# Mutating a minibinder against small ribosomal subunit protein uS8

Target, small ribosomal subunit protein uS8: MKLLSQMFTTLRNGQLARKQIVLVPYSNFCWNILNVLLVHGYIQGIQKNNQTILIILKYIDGGPAIHELKQVSRSSQRVYKPWNRLNLYQQGLGIVLVSTSKGILPSAKAFEYKIGGEVLCQVF

Starting binder: DEDIRVYRFRDGKIVRIVVKDDDGEYVLFFNIDDEDARDLREQLKEIAREMEEIKEKVDDDPDVDRKIFRIFYRALQLLMEEVEEEEEEEQ

Predicted structure:
Amino acid sequence: MKLLSQMFTTLRNGQLARKQIVLVPYSNFCWNILNVLLVHGYIQGIQKNNQTILIILKYIDGGPAIHELKQVSRSSQRVYKPWNRLNLYQQGLGIVLVSTSKGILPSAKAFEYKIGGEVLCQVF
Amino acid sequence: DEDIRVYRFRDGKIVRIVVKDDDGEYVLFFNIDDEDARDLREQLKEIAREMEEIKEKVDDDPDVDRKIFRIFYRALQLLMEEVEEEEEEEQ
């Protein structure tokens, strides 16, 4: 969770400064989250080695592709939901990421597969 | 001395570039879903300019493996070559 919150801070600050590229320490957890963001069009690219992830930020119509990053589960208070409670996260724009036994999935996919998990964040 | 492989996924919208050498593996994913060839070329040029700025800022940072920048630049060159080939087809 520490690396995740650091990554979100880096993403927010990078977008506010209109950077094209930001760097975060490598972690498989962060890498997997970034892959979901990439597929959903919130970032333009990612590159890794054993030590570092390079993130290519994305801008649409002069603004950042990521409007908001809300961390839901924190080390001080973890948030776990069964699959049938994940539809509550589908009422807004954007996606909610859930850590499941099948990997990190958007809440809509976790609900469709009937798999619960830890609700990591909401991205809008 | 480097093994470079390029893969395309999701109808060619996501490009995966893998570079392997003796020291490790570098993986880049790039999403071109909403780009045409001319917009992508301009974006890649802007990324290359910022790459040089970041490289200078982290020059003395021991926690950053500078090889990631070298591999990133090579990946950008491969992408730019593909964009140039597409533009030549229109002439």
């Amino acid at each position: 969770m520490k690396l995740l919150s650091q990554m979100f801070t880096t993403l927010r600050n990078g977008q506010l400064a209109r950077k094209q590229i930001v760097l975060v320490p490598y972690s498989n957890f962060c890498w997997n989250i970034l892959n979901v963001l990439l597929v959903h069009g919130y970032i333009q690219g990612i590159q890794k080695n054993n030590q570092t992830i390079l993130i290519i930020l994305k801008y649409i119509d002069g603004g950042p592709a990521i409007h908001e990053l809300k961390q839901v589960s924190r080390s001080s208070q973890r948030v776990y939901k069964p699959w049938n409670r994940l539809n509550l996260y589908q009422q807004g724009l954007g996606i909610v990421l859930v850590s499941t036994s099948k990997g990190i999935l958007p809440s809509a996919k976790a609900f469709e597969y009937k798999i619960g998990g830890e609700v990591l964040c909401q991205v809008f | 001395d480097e093994d470079i492989r390029v893969y395309r996924f999701r109808d060619g919208k996501i490009v995966r570039i893998v570079v392997k050498d003796d020291d490790g593996e570098y993986v880049l994913f790039f999403n071109i879903d909403d780009e045409d060839a001319r917009d992508l070329r301009e974006q890649l040029k802007e990324i290359a300019r910022e790459m040089e700025e970041i490289k200078e800022k982290v020059d003395d940072d021991p926690d950053v493996d500078r090889k990631i920048f070298r591999i990133f630049y090579r990946a950008l060159q491969l992408l730019m070559e593909e964009v140039e080939e597409e533009e030549e087809e229109e002439q």

All structures and binding outcomes here were computed rather than measured.

## I14F/V27W

I14F/V27W was predicted to be a strongly affinity-reducing change. Binder V27, on strand 3, had lain against target K48 and paired with its backbone, while I14, in a loop, touched target V39. The mutant could not be placed reliably on the target. Either aromatic may have been too bulky, and both were dropped.

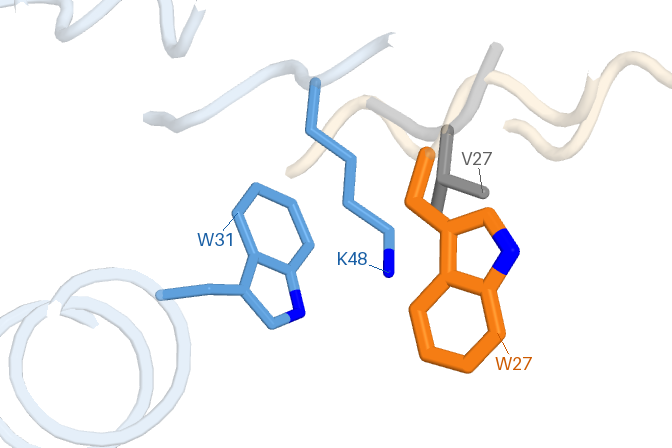
V27W near target W31 and K48, with the old side chain in gray, the new one in orange and target residues in blue. The close-ups each come from a single predicted structure, whose polar contacts are dashed; only those that persist from model to model count as bonds in the text.

## V27T/F72R

V27T/F72R was expected to come out behind the baseline. Binder T27 kept the backbone pairing with target K48 but lost the side-chain contact. On helix 2, F72 had covered target I21, Q47, L54 and I56. R72 hydrogen-bonded to target T52 but let go of I21 and I56, and binder I68 lost its bond to target Q47. A charged side chain probably made a poor cover for this largely hydrophobic patch.

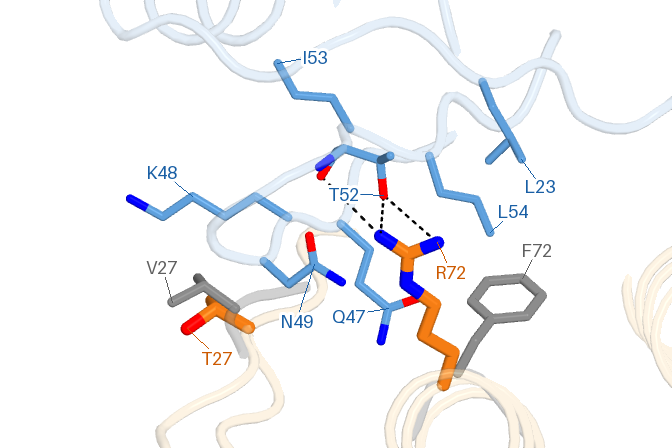
F72R and V27T with target L23, Q47, K48, N49, T52, I53 and L54.

## F29Y/V64I

F29Y/V64I left predicted affinity about where it was. On binder strand 3, Y29 touched target W31, L38 and I46 just as F29 had, and its extra hydroxyl found no target partner. Loop residue 64 stayed at the fringe of the interface. The starting design remained the baseline.

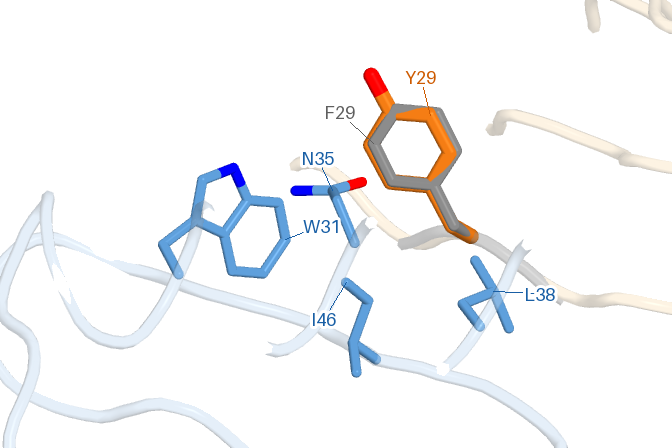
F29Y with target W31, N35, L38 and I46.

## F29I/D33P/V64L

In the modelled complex, F29I/D33P/V64L was an affinity-enhancing change. Binder I29 kept target W31 and L38 and the backbone pairing with I46, though it no longer rested against I46. P33 grazed target Q44, and L64 had no lasting contact. Binder F69 picked up target L54, while the contacts with target V39 and the salt bridge to target K58 disappeared.

Isoleucine suits a strand and proline stiffens a loop, so the binder may have held its shape better, but no single mutation could be credited. All three entered the baseline.

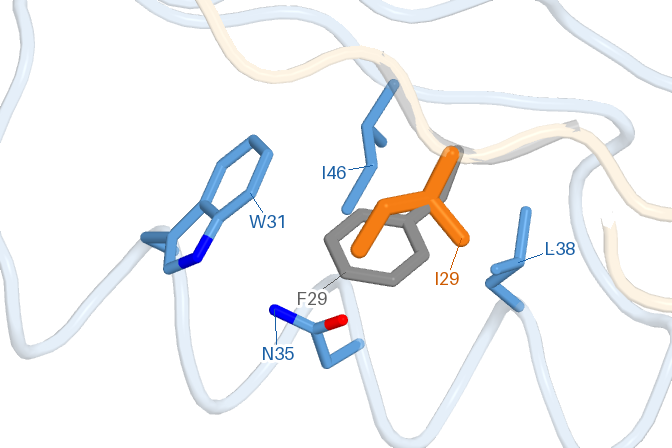
F29I with target W31, N35, L38 and I46.

## P33E/F69Y/F72R

P33E/F69Y/F72R was expected to fall far behind the baseline, and it gave no trustworthy complex. On binder helix 2, F69 had touched target L23 and L54, next to the patch under F72. Adding a hydroxyl and a charge there plausibly spoiled a hydrophobic face, although losing the loop proline could also have mattered.

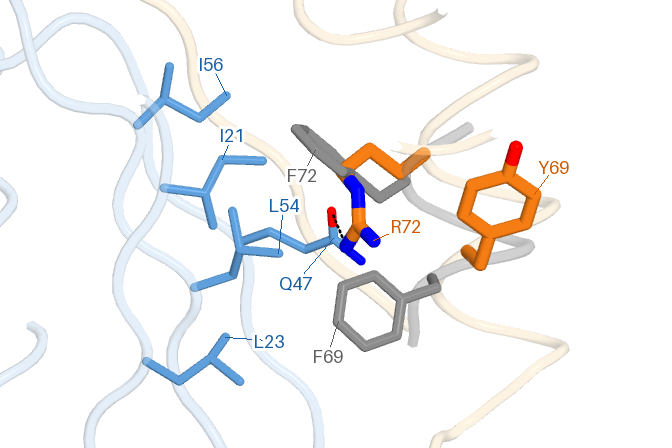
F72R and F69Y with target I21, L23, Q47, L54 and I56.

## V27Y/L28K/L64M

V27Y/L28K/L64M severely compromised predicted affinity. Binder V27 and L28 had sat against target K48 and Q47, where the strands paired, while L64 had no stable partner. With no dependable model of the mutant, I could only suspect that a large ring and a charge disturbed that pairing.

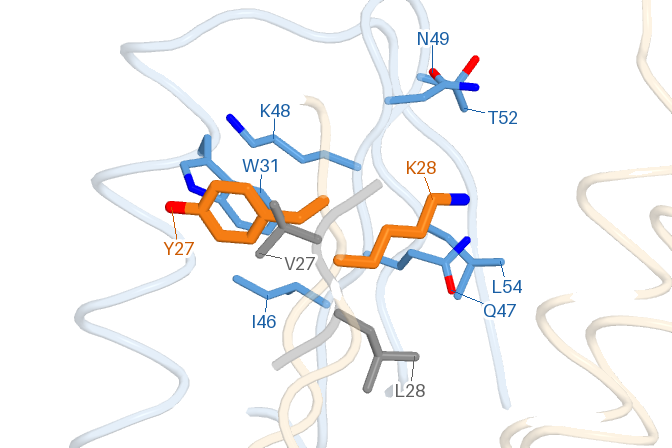
V27Y and L28K laid onto the earlier design's pose, with target W31, I46, Q47, K48, N49, T52 and L54.

## Y26F/E46M/F69W

Y26F/E46M/F69W was computed to be a strongly affinity-reducing change, with no credible binding arrangement. Binder Y26 had leaned on target N49, and E46 on helix 1 had only brushed target Q20. Tryptophan may have been too large for the place F69 held against target L23 and L54, but the three mutations were not separated.

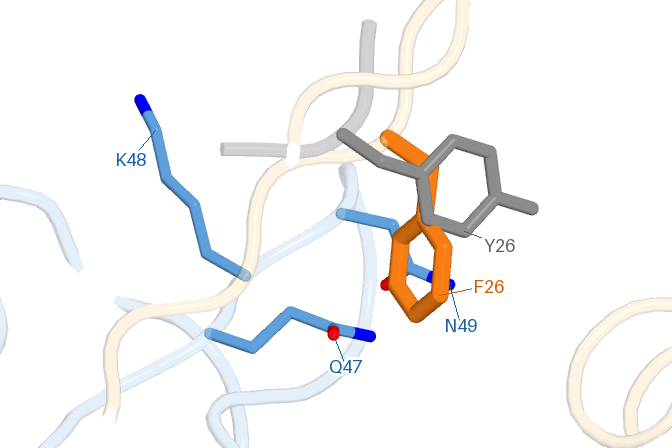
Y26F laid onto the earlier design's pose, with target Q47, K48 and N49.

## E25N/V27T/F72R

E25N/V27T/F72R was predicted to trail the baseline by a wide margin, and its placement was uncertain. It repeated an unfavorable pair and removed the charge of binder E25, which lay at the edge of target K48 and N49. Loss of the F72 ring was again a likely contributor.

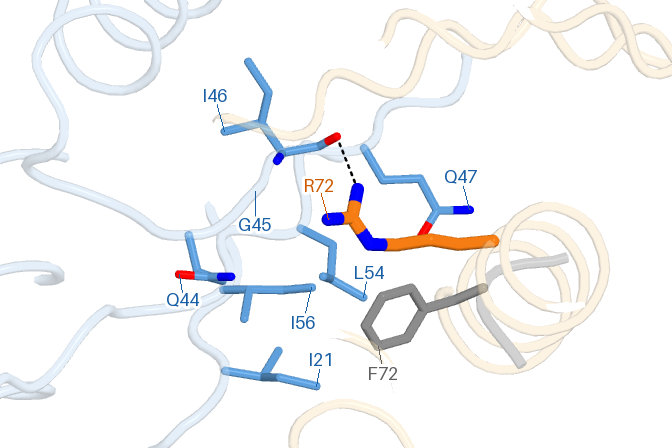
F72R with target I21, Q44, G45, I46, Q47, L54 and I56.

## N31Y/I47T/F72Y

N31Y/I47T/F72Y sharply lowered predicted affinity and left no reliable complex. Binder N31 had anchored strand 3 through hydrogen bonds to target Q44 and the backbone of L38, and tyrosine could hardly mimic its small amide. The other mutations added polarity where binder I47 met target Q20 and I56, and where F72 met the hydrophobic patch. Any of them could have been responsible.

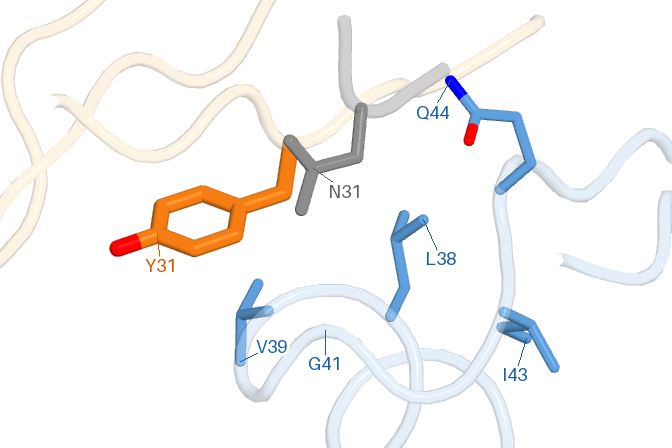
N31Y with target L38, V39, G41, I43 and Q44.

## E46R/L64F

E46R/L64F was an affinity-enhancing change in the prediction. Binder R46 settled against target Q20, which glutamate had only skimmed, and F64 reached target L23, which leucine had not. Binder Q43 stopped resting on target Q44. Both longer side chains seemed to extend the edges of the interface, though their shares were unknown. This pair joined the baseline.

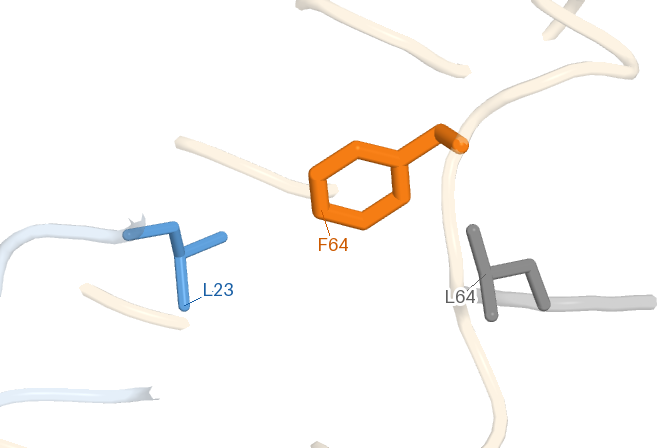
L64F beside target L23, with the old binder laid onto the new pose.

## I47Y/I54A

I47Y/I54A was expected to land far behind the baseline. On binder helix 1, I47 had nestled against target Q20 and I21, whereas Y47 contacted and hydrogen-bonded to target Q44. Binder A54 still touched target I21, but F69 lost that residue and R46 lost target Q20. The new hydrogen bond apparently did not repay the thinner coverage around I21.

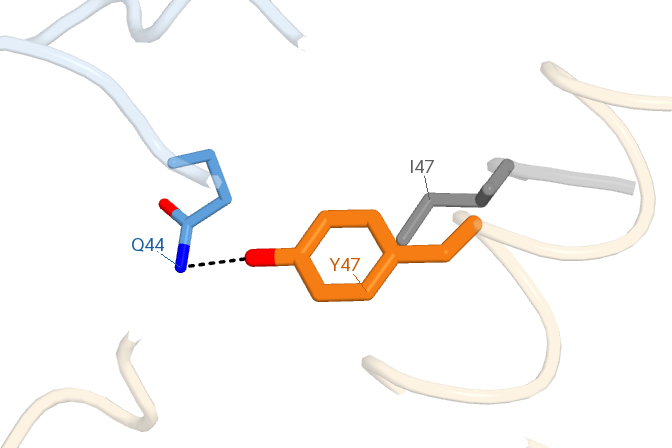
I47Y beside target Q44, with the old binder laid onto the new pose.

## V27T/F72R on the updated baseline

Here V27T/F72R badly compromised predicted affinity, and the mutant had no well-defined position on the target. In this baseline, binder V27 touched target W31 as well as K48, and F72 covered target Q47, L54 and I56. The mutations adopted since the start did not make polar replacements here tolerable.

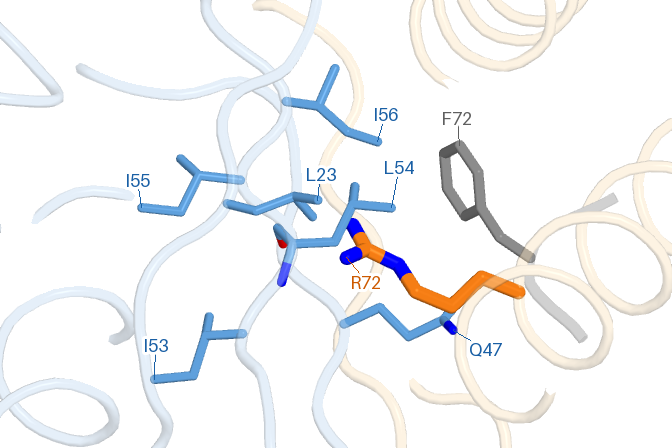
F72R laid onto the earlier design's pose, with target L23, Q47, I53, L54, I55 and I56.

## Y26P/F72R

Y26P/F72R was modelled as a strongly affinity-reducing change, again without a dependable complex. It removed the binder loop tyrosine that rested on target N49 and the ring covering target L54 and I56. Every mutant carrying R72 had fared worse, which made arginine the stronger suspect.

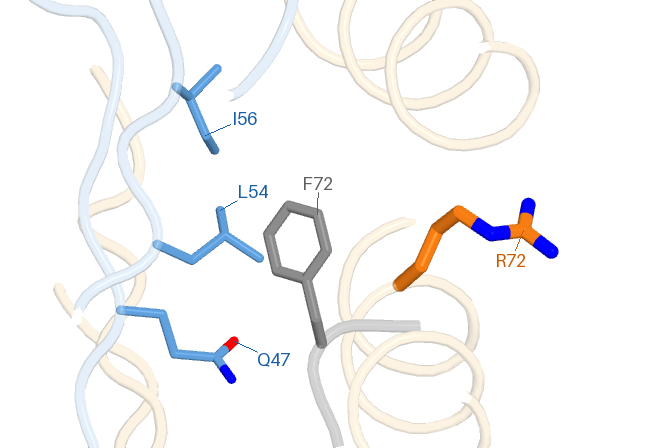
F72R laid onto the earlier design's pose, with target Q47, L54 and I56.

## Y26P/D39R

Y26P/D39R was predicted to come out ahead of the baseline. Binder P26 gave up target N49 and only grazed W31 and K48, while R39 on helix 1, like the aspartate before it, made no lasting contact. The gains lay elsewhere: binder E25 formed a salt bridge with target K48, and M51 reached target L54. Binder V27 and I29 lost target W31, and N31 lost its bond to the target L38 backbone.

Proline may have reshaped the loop to aim E25 at the lysine, though an indirect effect of R39 remained possible. Both were carried forward, and the result pointed further to F72R as the problem in the previous mutant.

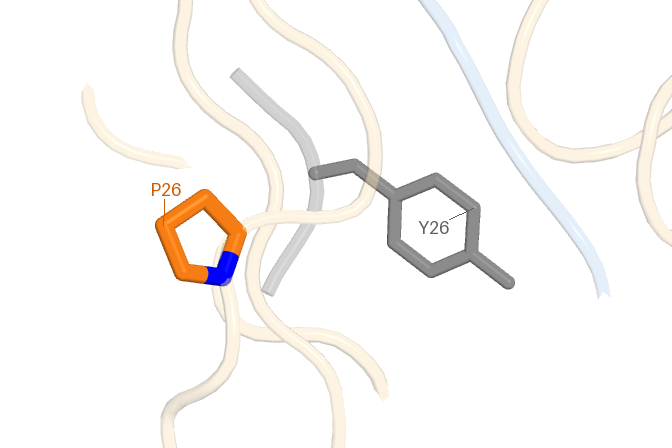
Y26P with the old binder laid onto the new pose, where no target residue was close enough to draw.

## M51L/F64L

M51L/F64L greatly weakened predicted affinity. On binder helix 1, M51 had spanned target I21 and L54, but L51 reached only I21. Residue 64 just brushed target Q51 and T52 before and after, although neighboring binder D63 lost its backbone bond to Q51. Methionine's reach may have mattered, but so may the ring's influence on the loop.

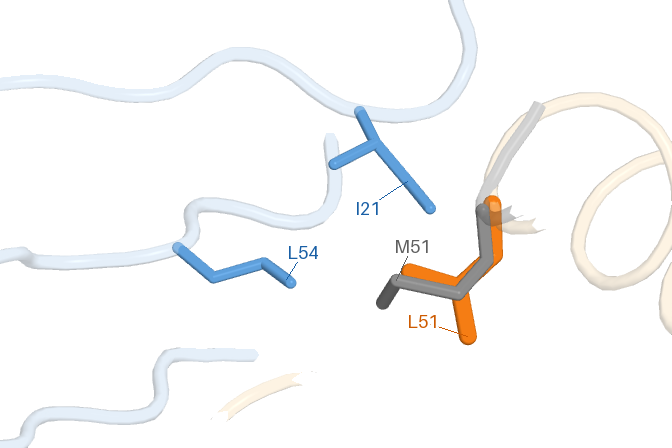
M51L with target I21 and L54.

## V27T/L28F/F64L

V27T/L28F/F64L was an affinity-reducing change in the model. Binder T27 and F28 kept the contacts of their predecessors with target K48 and Q47, and L64 sat more closely against target T52. The contacts did not explain the decline.

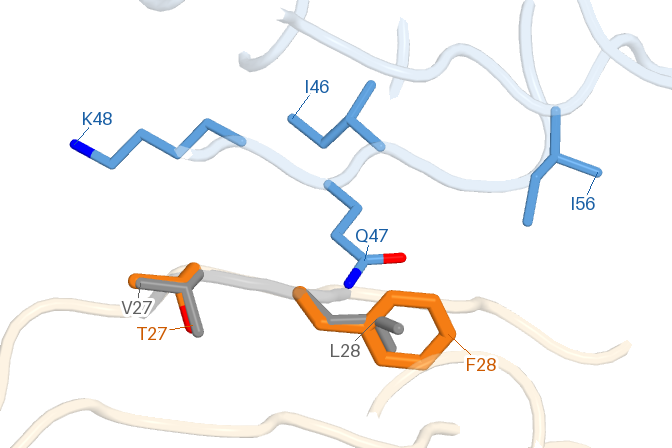
V27T and L28F with target I46, Q47, K48 and I56.

## L28Q/I47V/F64L

L28Q/I47V/F64L was expected to finish far behind the baseline and could not be positioned with confidence. It made binder residue 28 polar beside target Q47, shortened I47 against target Q20 and I21, and removed the loop ring at 64. The combined loss of hydrophobic bulk was a plausible cause.

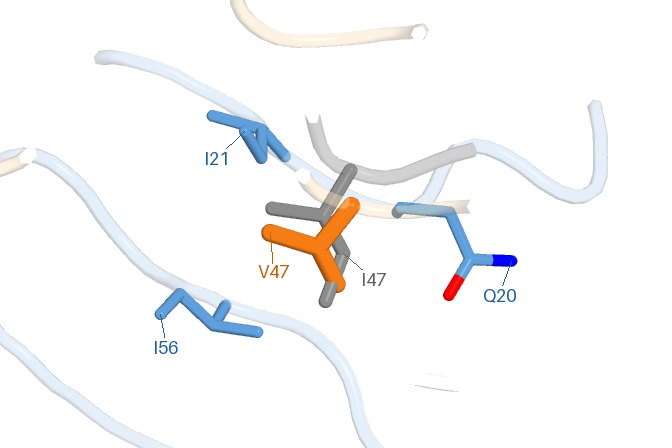
I47V with target Q20, I21 and I56.

## V27T/P62S

V27T/P62S compromised predicted affinity. Binder T27 retained its contacts with target K48, and loop residue 62 had no steady partner either way. Binder F64 gained target T52, but D63 lost its bond to target Q51 and F72 lost target Q47. Removing proline may have loosened the loop, though V27T had also appeared only in mutants that fell behind.

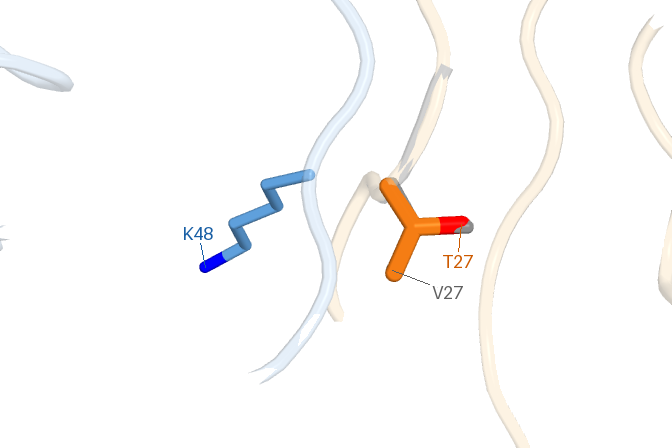
V27T beside target K48.

## The design carried forward

The best design overall was Y26P/F29I/D33P/D39R/E46R/V64F relative to the start. It was predicted to bind far better than the starting binder, with a confidently modelled interface.

Final binder: DEDIRVYRFRDGKIVRIVVKDDDGEPVLIFNIPDEDARRLREQLKRIAREMEEIKEKVDDDPDFDRKIFRIFYRALQLLMEEVEEEEEEEQ

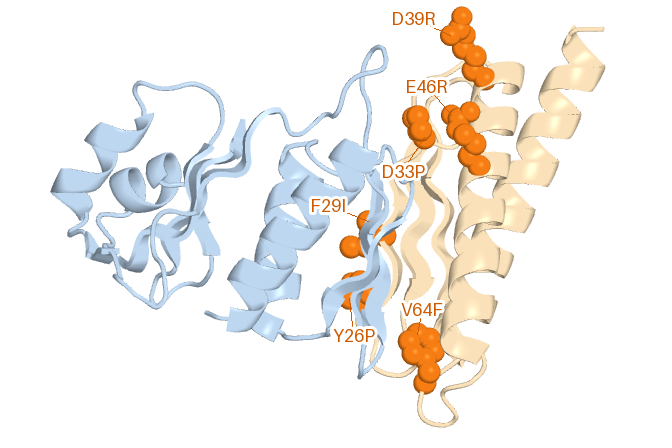
The whole final complex, with the target in pale blue, the binder in pale orange and side chains that differ from the start as orange spheres.

## What the predictions favored against uS8

The predictions favored a binder strand paired along target Q44, I46 and K48 through the backbones of residues 31, 29 and 27. That strand did best with compact hydrophobic side chains (V27, L28 and I29, the last against target L38 and I46), an aromatic F30 against target Q44 and I56, and a small amide at 31.

They also favored nonpolar cover for target I21, L54 and I56, supplied by binder I47, M51, I54 and F72. Around the rim, the best model had binder E25 paired with target K48, R46 and E50 against target Q20, and the loop around F64 bonded to target N49 and Q51. Prolines at binder 26 and 33 came with predicted gains.

The clearest thing to avoid was arginine at binder 72. Mutants that replaced V27, L28 or I47, added to the F69 ring, or returned F64 to leucine also all fell behind. Since mutations always came in groups, these were patterns across mutants and not isolated effects.